# Mutating a nanobody against a HicB-like antitoxin

The target was a HicB-like antitoxin of toxin-antitoxin system domain-containing protein from unclassified Bacteroidales.

Target sequence: MEKVLVEISYTGNNYCAHAPVLQGCVSTGTTLDEMKENIAEAIAFHVEGSLKDNDPVPDVFKGEYELEFKLSVEALLNTYSDILTKTAYTGLPISM

Starting nanobody, numbered sequentially along the chain: QVQLQESGGGLVQAGGSLRVSCAASGRTLSDFITAWFRQAPGKEREFLAAMNSSEVTRYGDSVRGRFTISRDYAKNSVDLQLDGLRPEDTAVYYCAASESNFAIRDAELYDYWGQGTQVTVSS

Backbone model:
Amino acid sequence: MEKVLVEISYTGNNYCAHAPVLQGCVSTGTTLDEMKENIAEAIAFHVEGSLKDNDPVPDVFKGEYELEFKLSVEALLNTYSDILTKTAYTGLPISM
Amino acid sequence: QVQLQESGGGLVQAGGSLRVSCAASGRTLSDFITAWFRQAPGKEREFLAAMNSSEVTRYGDSVRGRFTISRDYAKNSVDLQLDGLRPEDTAVYYCAASESNFAIRDAELYDYWGQGTQVTVSS
Repeated sequence: MEKVLVEISYTGNNYCAHAPVLQGCVSTGTTLDEMKENIAEAIAFHVEGSLKDNDPVPDVFKGEYELEFKLSVEALLNTYSDILTKTAYTGLPISM
Repeated sequence: QVQLQESGGGLVQAGGSLRVSCAASGRTLSDFITAWFRQAPGKEREFLAAMNSSEVTRYGDSVRGRFTISRDYAKNSVDLQLDGLRPEDTAVYYCAASESNFAIRDAELYDYWGQGTQVTVSS
């Protein structure tokens, strides 16, 4: 199964997503889950259109693929802050 | 650039149907991602449907199965068929267009907007 990189950043108010393999791919969301769903939908929408029109797509999309999310430091810290304030602390390791 | 004008709004009884249309001038709508949004008084703008240049469609959860987006190439328009209307569908319906390949639900990615058409559903 091919992996498609999605880079996630945080602006202080919203999460923002970018897929480097697709020029101009941008999506936003107020939560990490919303943003992940939005970028997945946007990628599928674009790729489906490209394939329907016989336009070239990156090879990764010519078979089964899944998204691989890589969070910026700011997005990671914002996500961890939410987890720690909402659940009992369990000592989750942080690896950069 | 492109100018958008909605039409087809009006008063309809619950359970009824209505077709709203978005005509474009200046450029061909088939070169854009086109979408319909709506906004009821006191509520945030809600995504209804989008169609890309390849006619791939996406729908908002609240209207899936009831609303159908389509394109009329002869009229250079994008239409939204509204079926099974309910009083909570009462809103101003807006047409939007984007040059982004990835605009769907994110209203901020739409560069061109019509002025809206009022749809009122009586009980």

All structures and outcomes here were computed, and none was tested experimentally.

## Round 1

In the V56T/L109E variant, the binder's predicted hold on the target was far weaker, so the starting design remained the current lead. Val56 in CDR2 had packed against the target's Phe45 and Glu48, while Leu109 in CDR3 had grazed its Val26. No reliable pose emerged. Placing polar groups beside these hydrophobic target residues may have been costly.

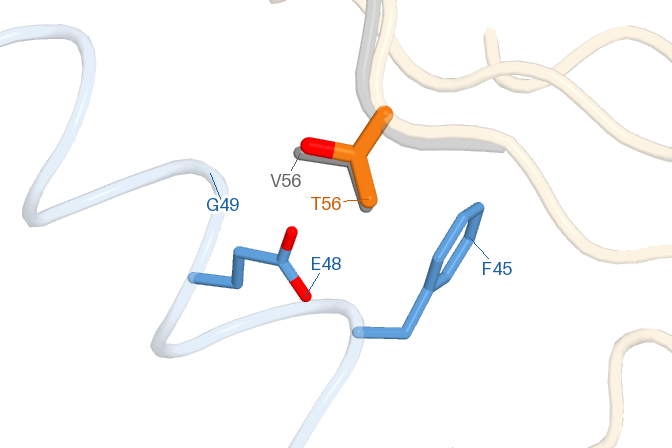
V56T overlaid on the earlier pose near Phe45, Glu48 and Gly49, with the old side chain gray, the new one orange and target residues blue. Only one of the repeated predictions is pictured each time, with dashes for its possible hydrogen bonds; only those that persist from model to model count as bonds in the text.

## Round 2

Due to F102Y and I104T, both in CDR3, the modelled interaction was reinforced, and this variant became the current lead. Tyr102 kept phenylalanine's packing against the target's Leu22, Gly24, Cys25, Ala42 and His46, adding hydrogen bonds to His46 and the Gln23 backbone. Thr104 gave up isoleucine's contact with the target's Ala42, but still packed against Glu41 and Phe45 and now hydrogen-bonded to Glu41. The binder's Asp106 also gained a hydrogen bond to the target's Ser27. Both new hydroxyls apparently found polar partners at little cost in packing, though their contributions could not be separated.

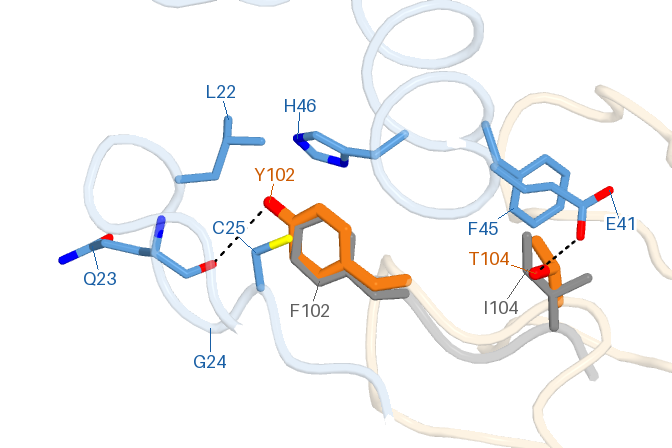
F102Y and I104T with target residues Leu22, Gln23, Gly24, Cys25, Glu41, Phe45 and His46.

## Round 3

The CDR2 mutations N52F, S54N and R58H greatly weakened predicted affinity and were discarded. Asn52 had packed against the target's Phe45 and hydrogen-bonded to its backbone. Ser54 had hydrogen-bonded to the target's Gly49, Lys52 and Asp53, and Arg58 had lain against Phe45 while forming a salt bridge with Glu48. The variant could not be placed with confidence. Phenylalanine lacks asparagine's hydrogen-bonding amide, and histidine is shorter than arginine and mostly neutral, so polar anchors were probably lost.

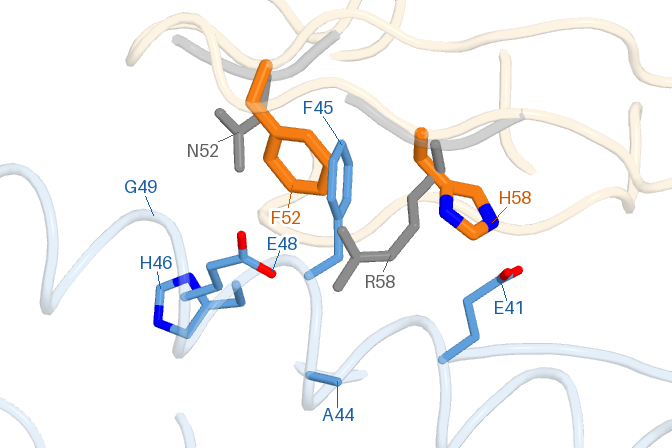
R58H and N52F overlaid on the earlier pose near target residues Glu41, Phe45, Glu48 and Gly49.

## Round 4

The N52E/V56I/Y102L variant performed far worse than the current lead in the prediction and was dropped. Its binding mode was uncertain. Glu52 would have brought negative charge near the target's Glu48, Ile56 extra bulk against its Phe45, and Leu102 neither the ring nor the hydroxyl that had engaged its His46. Any of these could have contributed.

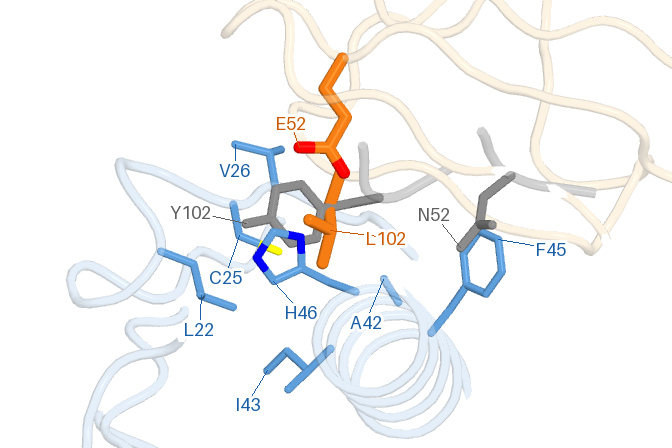
Y102L and N52E with target residues Leu22, Cys25, Ala42, Phe45 and His46.

## Round 5

The binder bearing S53W and D106V was predicted to stick to the target better than the current lead, and replaced it. In CDR2, Ser53 had made no lasting contact, whereas Trp53 packed against the target's His46 and Gly49 and hydrogen-bonded to its Asp53. In CDR3, Val106 exchanged aspartate's hydrogen bonds to the target's Ser27 and Thr28 for packing against Asn38. The binder's Ser54 also settled against the target's Lys52. Burying more surface and removing a negative charge near an acidic target may both have helped.

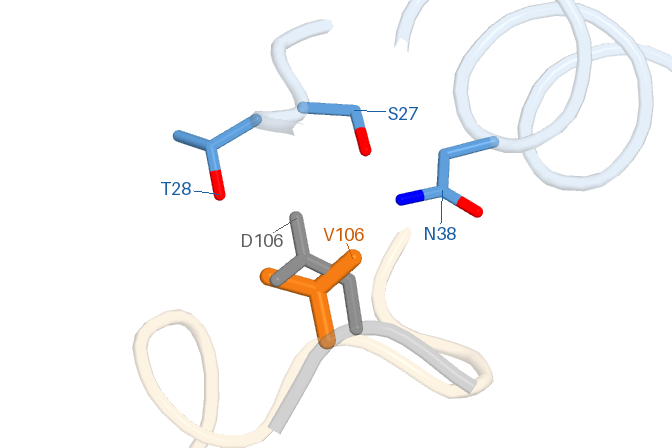
D106V with target residues Ser27, Thr28 and Asn38.

## Round 6

With S100M and L109R in CDR3, the target was predicted to be held much more weakly, so the current lead stood. Ser100 had brushed the target's Gly24, and Met100 found no consistent partner. Leu109 had packed against the target's Val26, while Arg109 only skimmed Thr28. The binder's Tyr102 picked up Val26 but lost Leu22, Ala42 and its hydrogen bond to His46, suggesting that the longer side chains had unsettled this ring indirectly.

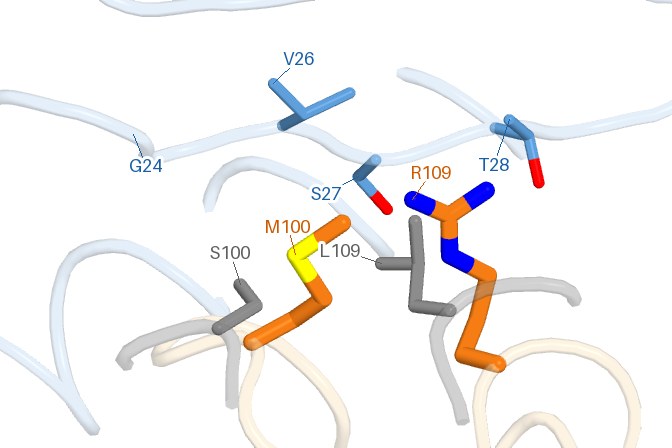
L109R and S100M with target residues Gly24, Val26, Ser27 and Thr28.

## Round 7

In the E55Y/S100R variant, the computed hold on the target was weaker, and the pair was set aside. Position 55 in CDR2 only grazed the target's Lys52 with either side chain. Arg100 went beyond serine's light touch on the target's Gly24 to form a salt bridge with Asp55. The binder's Ala50 also gained packing on the target's Phe45, and its Asn101 a backbone hydrogen bond to His46. These added contacts did not explain the decline.

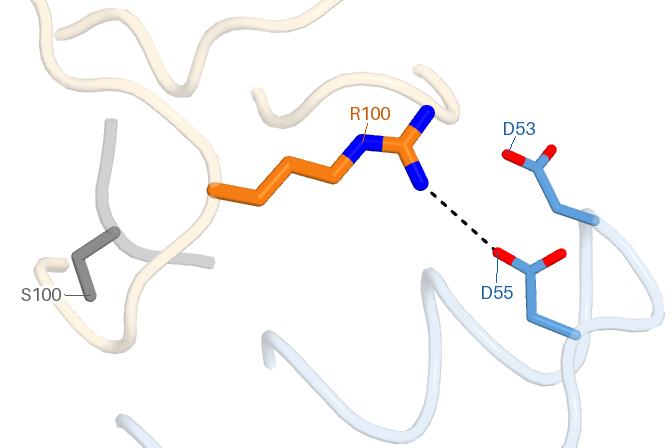
S100R near target residues Asp53 and Asp55, with the old binder overlaid on the new pose.

## Round 8

After E99R and N101G in CDR3, the modelled interaction was essentially undisturbed, and the current lead was kept. Position 99 made no stable contact with either charge, and position 101 only brushed the target's His46 before and after. Neither side chain seemed to contribute much.

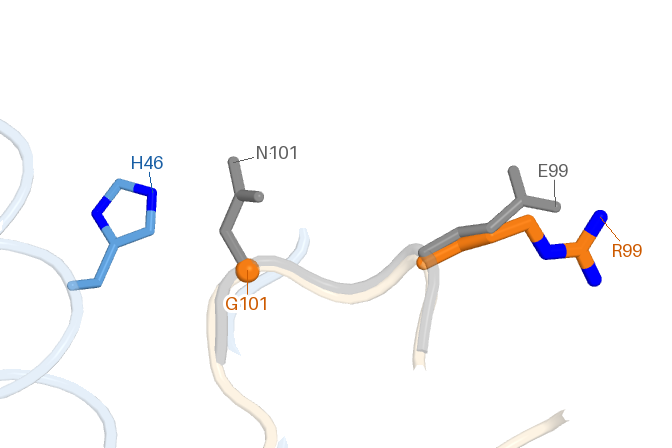
N101G and E99R with target residue His46.

## Round 9

A50K and R105N sharply weakened predicted affinity and were not retained. Ala50, at the start of CDR2, had only grazed the target's Phe45, whereas Lys50 packed against it and formed a salt bridge with Glu41. The binder's Arg58 also paired with Glu41. In CDR3, however, Asn105 lost arginine's salt bridge and packing with that glutamate, Thr104 lost its grip on it too, and Tyr102 left the target's Ala42. The new charge pairs apparently could not make up for a loosened CDR3.

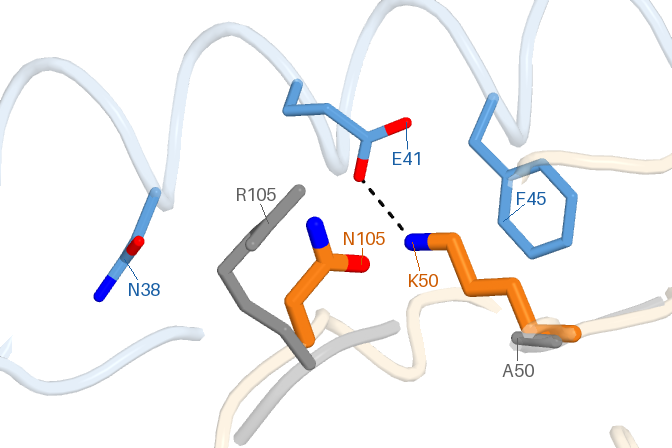
A50K and R105N with target residues Asn38, Glu41 and Phe45.

## Round 10

Against the target, the S54H/R58T/R105K variant was predicted to perform far worse than the current lead, which stayed in place. No dependable pose was found. His54 may have crowded the target's Gly49, where serine had sat closely, and Thr58 could not replace arginine's salt bridge to Glu48. Lys105 preserved the charge that had paired with the target's Glu41, but could not be judged alone.

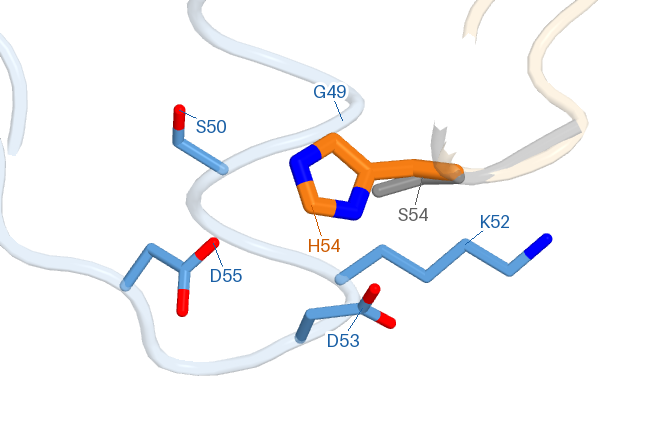
S54H with target residues Gly49, Ser50, Lys52, Asp53 and Asp55.

## Round 11

The binder bearing S54Y and Y102T was expected to stick far worse than the current lead and was rejected. Its position on the target was unresolved. The mutations put a large ring where serine had nestled against the target's Gly49 and Lys52, and a short side chain where tyrosine had spanned Leu22, Cys25 and His46. Crowding at one site and a gap at the other were plausible causes.

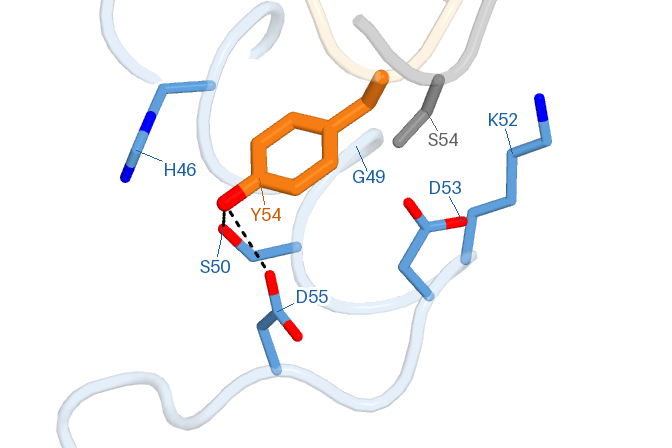
S54Y with target residues His46, Gly49, Ser50, Lys52 and Asp53.

## Round 12

With I33V and T34S in CDR1 and S54A in CDR2, the target was predicted to be held more tightly, and this variant became the current lead. Val33 packed against the target's Phe45 as isoleucine had, and position 34 had no persistent contact either way. Ala54 kept its packing on the target's Gly49 and its backbone hydrogen bond to Lys52, but lost serine's hydrogen bonds to Gly49 and Asp53 and its packing on Lys52. The contacts did not account for the gain, but the serine hydroxyl was evidently dispensable here.

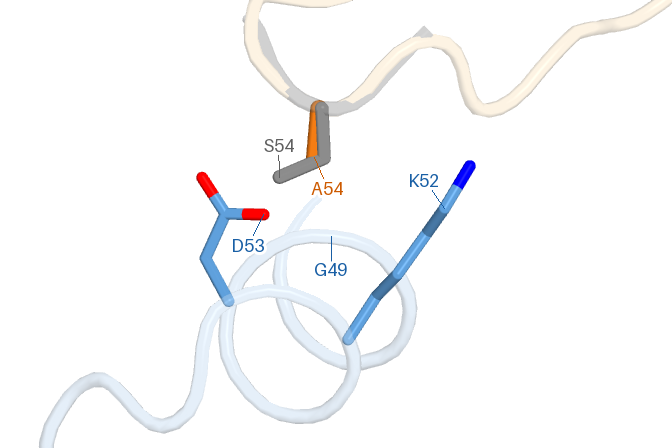
S54A with target residues Gly49, Lys52 and Asp53.

## Round 13

Due to A54R and A103Y, the predicted interaction was severely undermined, and neither was kept. Ala54 had lain against the target's Gly49, and Ala103 in CDR3 had lightly touched its Phe45. The variant had no convincing pose. Although arginine might have paired with the target's nearby Asp53 or Asp55, one or both sites may have lacked room for so large a side chain.

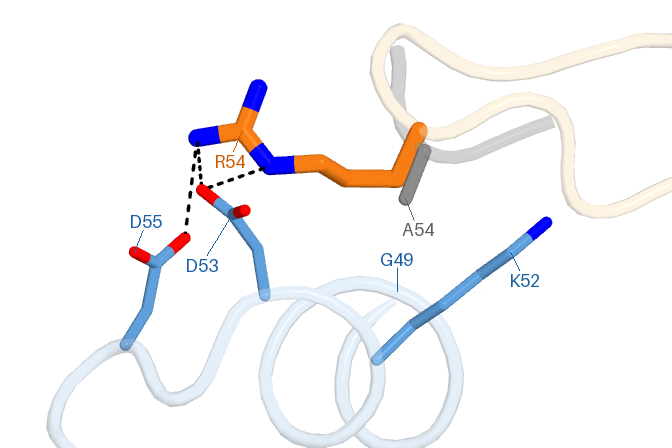
A54R with target residues Gly49, Lys52, Asp53 and Asp55.

## Round 14

V56H, Y102I and A103W greatly reduced computed affinity, leaving the current lead unchanged. Again, no placement was trustworthy. His56 and Trp103 introduced rings where compact side chains had bordered the target's Phe45, while Ile102 removed the ring and hydroxyl that had met its His46. The mutations probably spoiled the fit around this target helix.

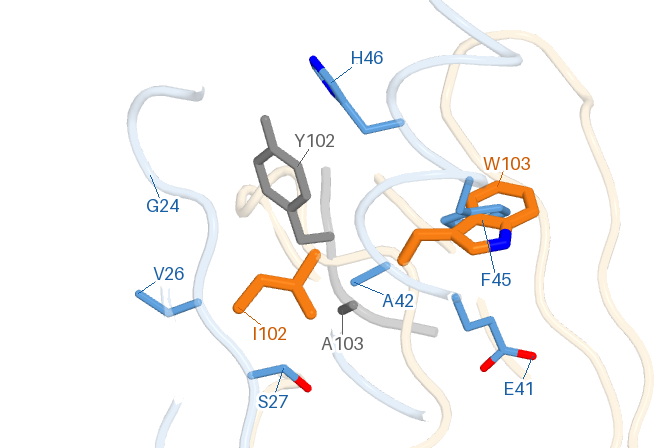
Y102I and A103W overlaid on the earlier pose near target residues Gly24, Ala42, Phe45 and His46.

## Round 15

The Y102W/R105Y variant performed far worse than the current lead in the model and was discarded. Trp102 preserved most of tyrosine's packing, but touched the target's Ile43 instead of Ala42 and lost the hydrogen bond to His46. Tyr105 still packed against the target's Glu41 and hydrogen-bonded to Asn38 and the Glu37 backbone, but could not form arginine's salt bridge. The binder's Arg58 paired with Glu41, while Thr104 lost its hydrogen bond there. Aromatic packing seemed a poor substitute for the lost polar contacts.

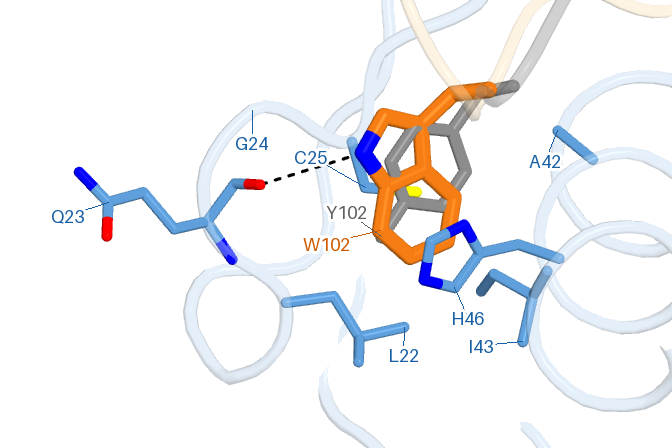
Y102W with target residues Leu22, Gly24, Cys25, Ala42, Ile43 and His46.

## Round 16

The binder bearing N52D, A54G and Y102K was predicted to stick far worse than the current lead and was abandoned. It yielded no reliable complex. Asp52 lacked the amide donor that had presumably bonded to the target's Phe45 backbone. Gly54 removed the methyl group beside its Gly49, and Lys102 brought charge to the largely nonpolar site around Leu22, Cys25 and Ala42. Each was a possible liability.

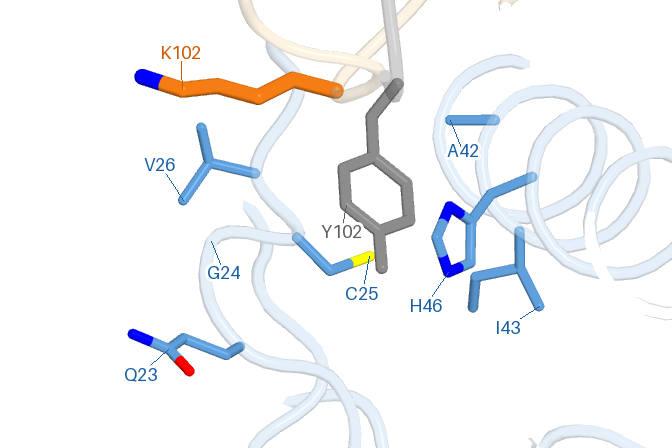
Y102K overlaid on the earlier pose near target residues Gly24, Cys25, Ala42 and His46.

## Round 17

With S100D and R105N, the target was expected to be held much more weakly, and the current lead was retained. Asp100 only skimmed the target's Gly24 and Val26, adding little to serine's contact. Asn105 hydrogen-bonded to the target's Asn38 but gave up arginine's salt bridge and packing with Glu41. As in rounds 9 and 15, the binder's Arg58 paired with Glu41 and Thr104 lost its hydrogen bond, suggesting that Arg105 helped organize this patch.

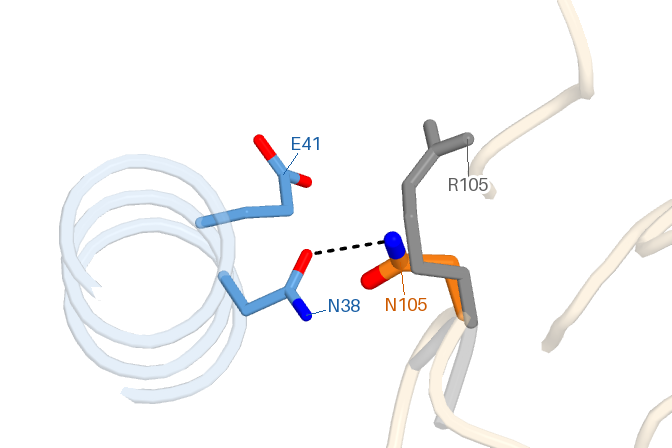
R105N with target residues Asn38 and Glu41.

## The final design and what the target wants

The best design came from round 12 and carried I33V, T34S, S53W, S54A, F102Y, I104T and D106V. Its interface was modelled with confidence, and its predicted binding was far better than that of the starting nanobody.

Final sequence: QVQLQESGGGLVQAGGSLRVSCAASGRTLSDFVSAWFRQAPGKEREFLAAMNWAEVTRYGDSVRGRFTISRDYAKNSVDLQLDGLRPEDTAVYYCAASESNYATRVAELYDYWGQGTQVTVSS

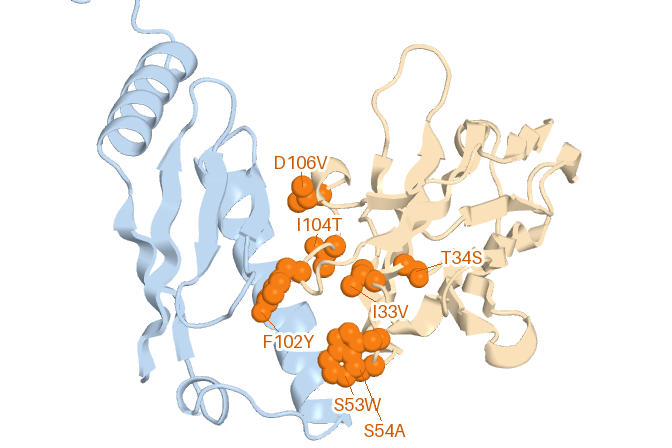
The final complex, with the target pale blue, the binder pale orange and side chains differing from the start shown as orange spheres.

The predictions favored a binder that enclosed the target helix bearing Glu41, Phe45, His46, Glu48 and Gly49. Because mutations came in groups, individual preferences remained inferences.

In CDR3, they favored an aromatic ring at 102, particularly tyrosine, which packed against the target's Leu22, Gly24, Cys25 and Ala42 and hydrogen-bonded to His46. The target's Glu41 was best served by a hydroxyl from Thr104 and a positive charge from Arg105. Small nonpolar Val106 met the target's Asn38, and Leu109 lay against its strand at Ser27.

Around the target's Phe45, the favored binder residues were compact, hydrophobic Val33 and Val56, Asn52 for a hydrogen bond to the backbone, and Arg58, which also formed a salt bridge with Glu48. Against the target's Gly49, the predictions favored a broad tryptophan at binder position 53 beside a small alanine at 54.

Binder positions 99 and 101 tolerated the changes tried. The predictions argued against replacing Asn52, Val56, Arg58 or Arg105, putting bulk at 54 or 103, enlarging Ser100, charging 109, or using tryptophan or a nonaromatic residue at 102. New salt bridges did not by themselves improve predicted binding, and every variant that broke Thr104's hydrogen bond to the target's Glu41 fared far worse.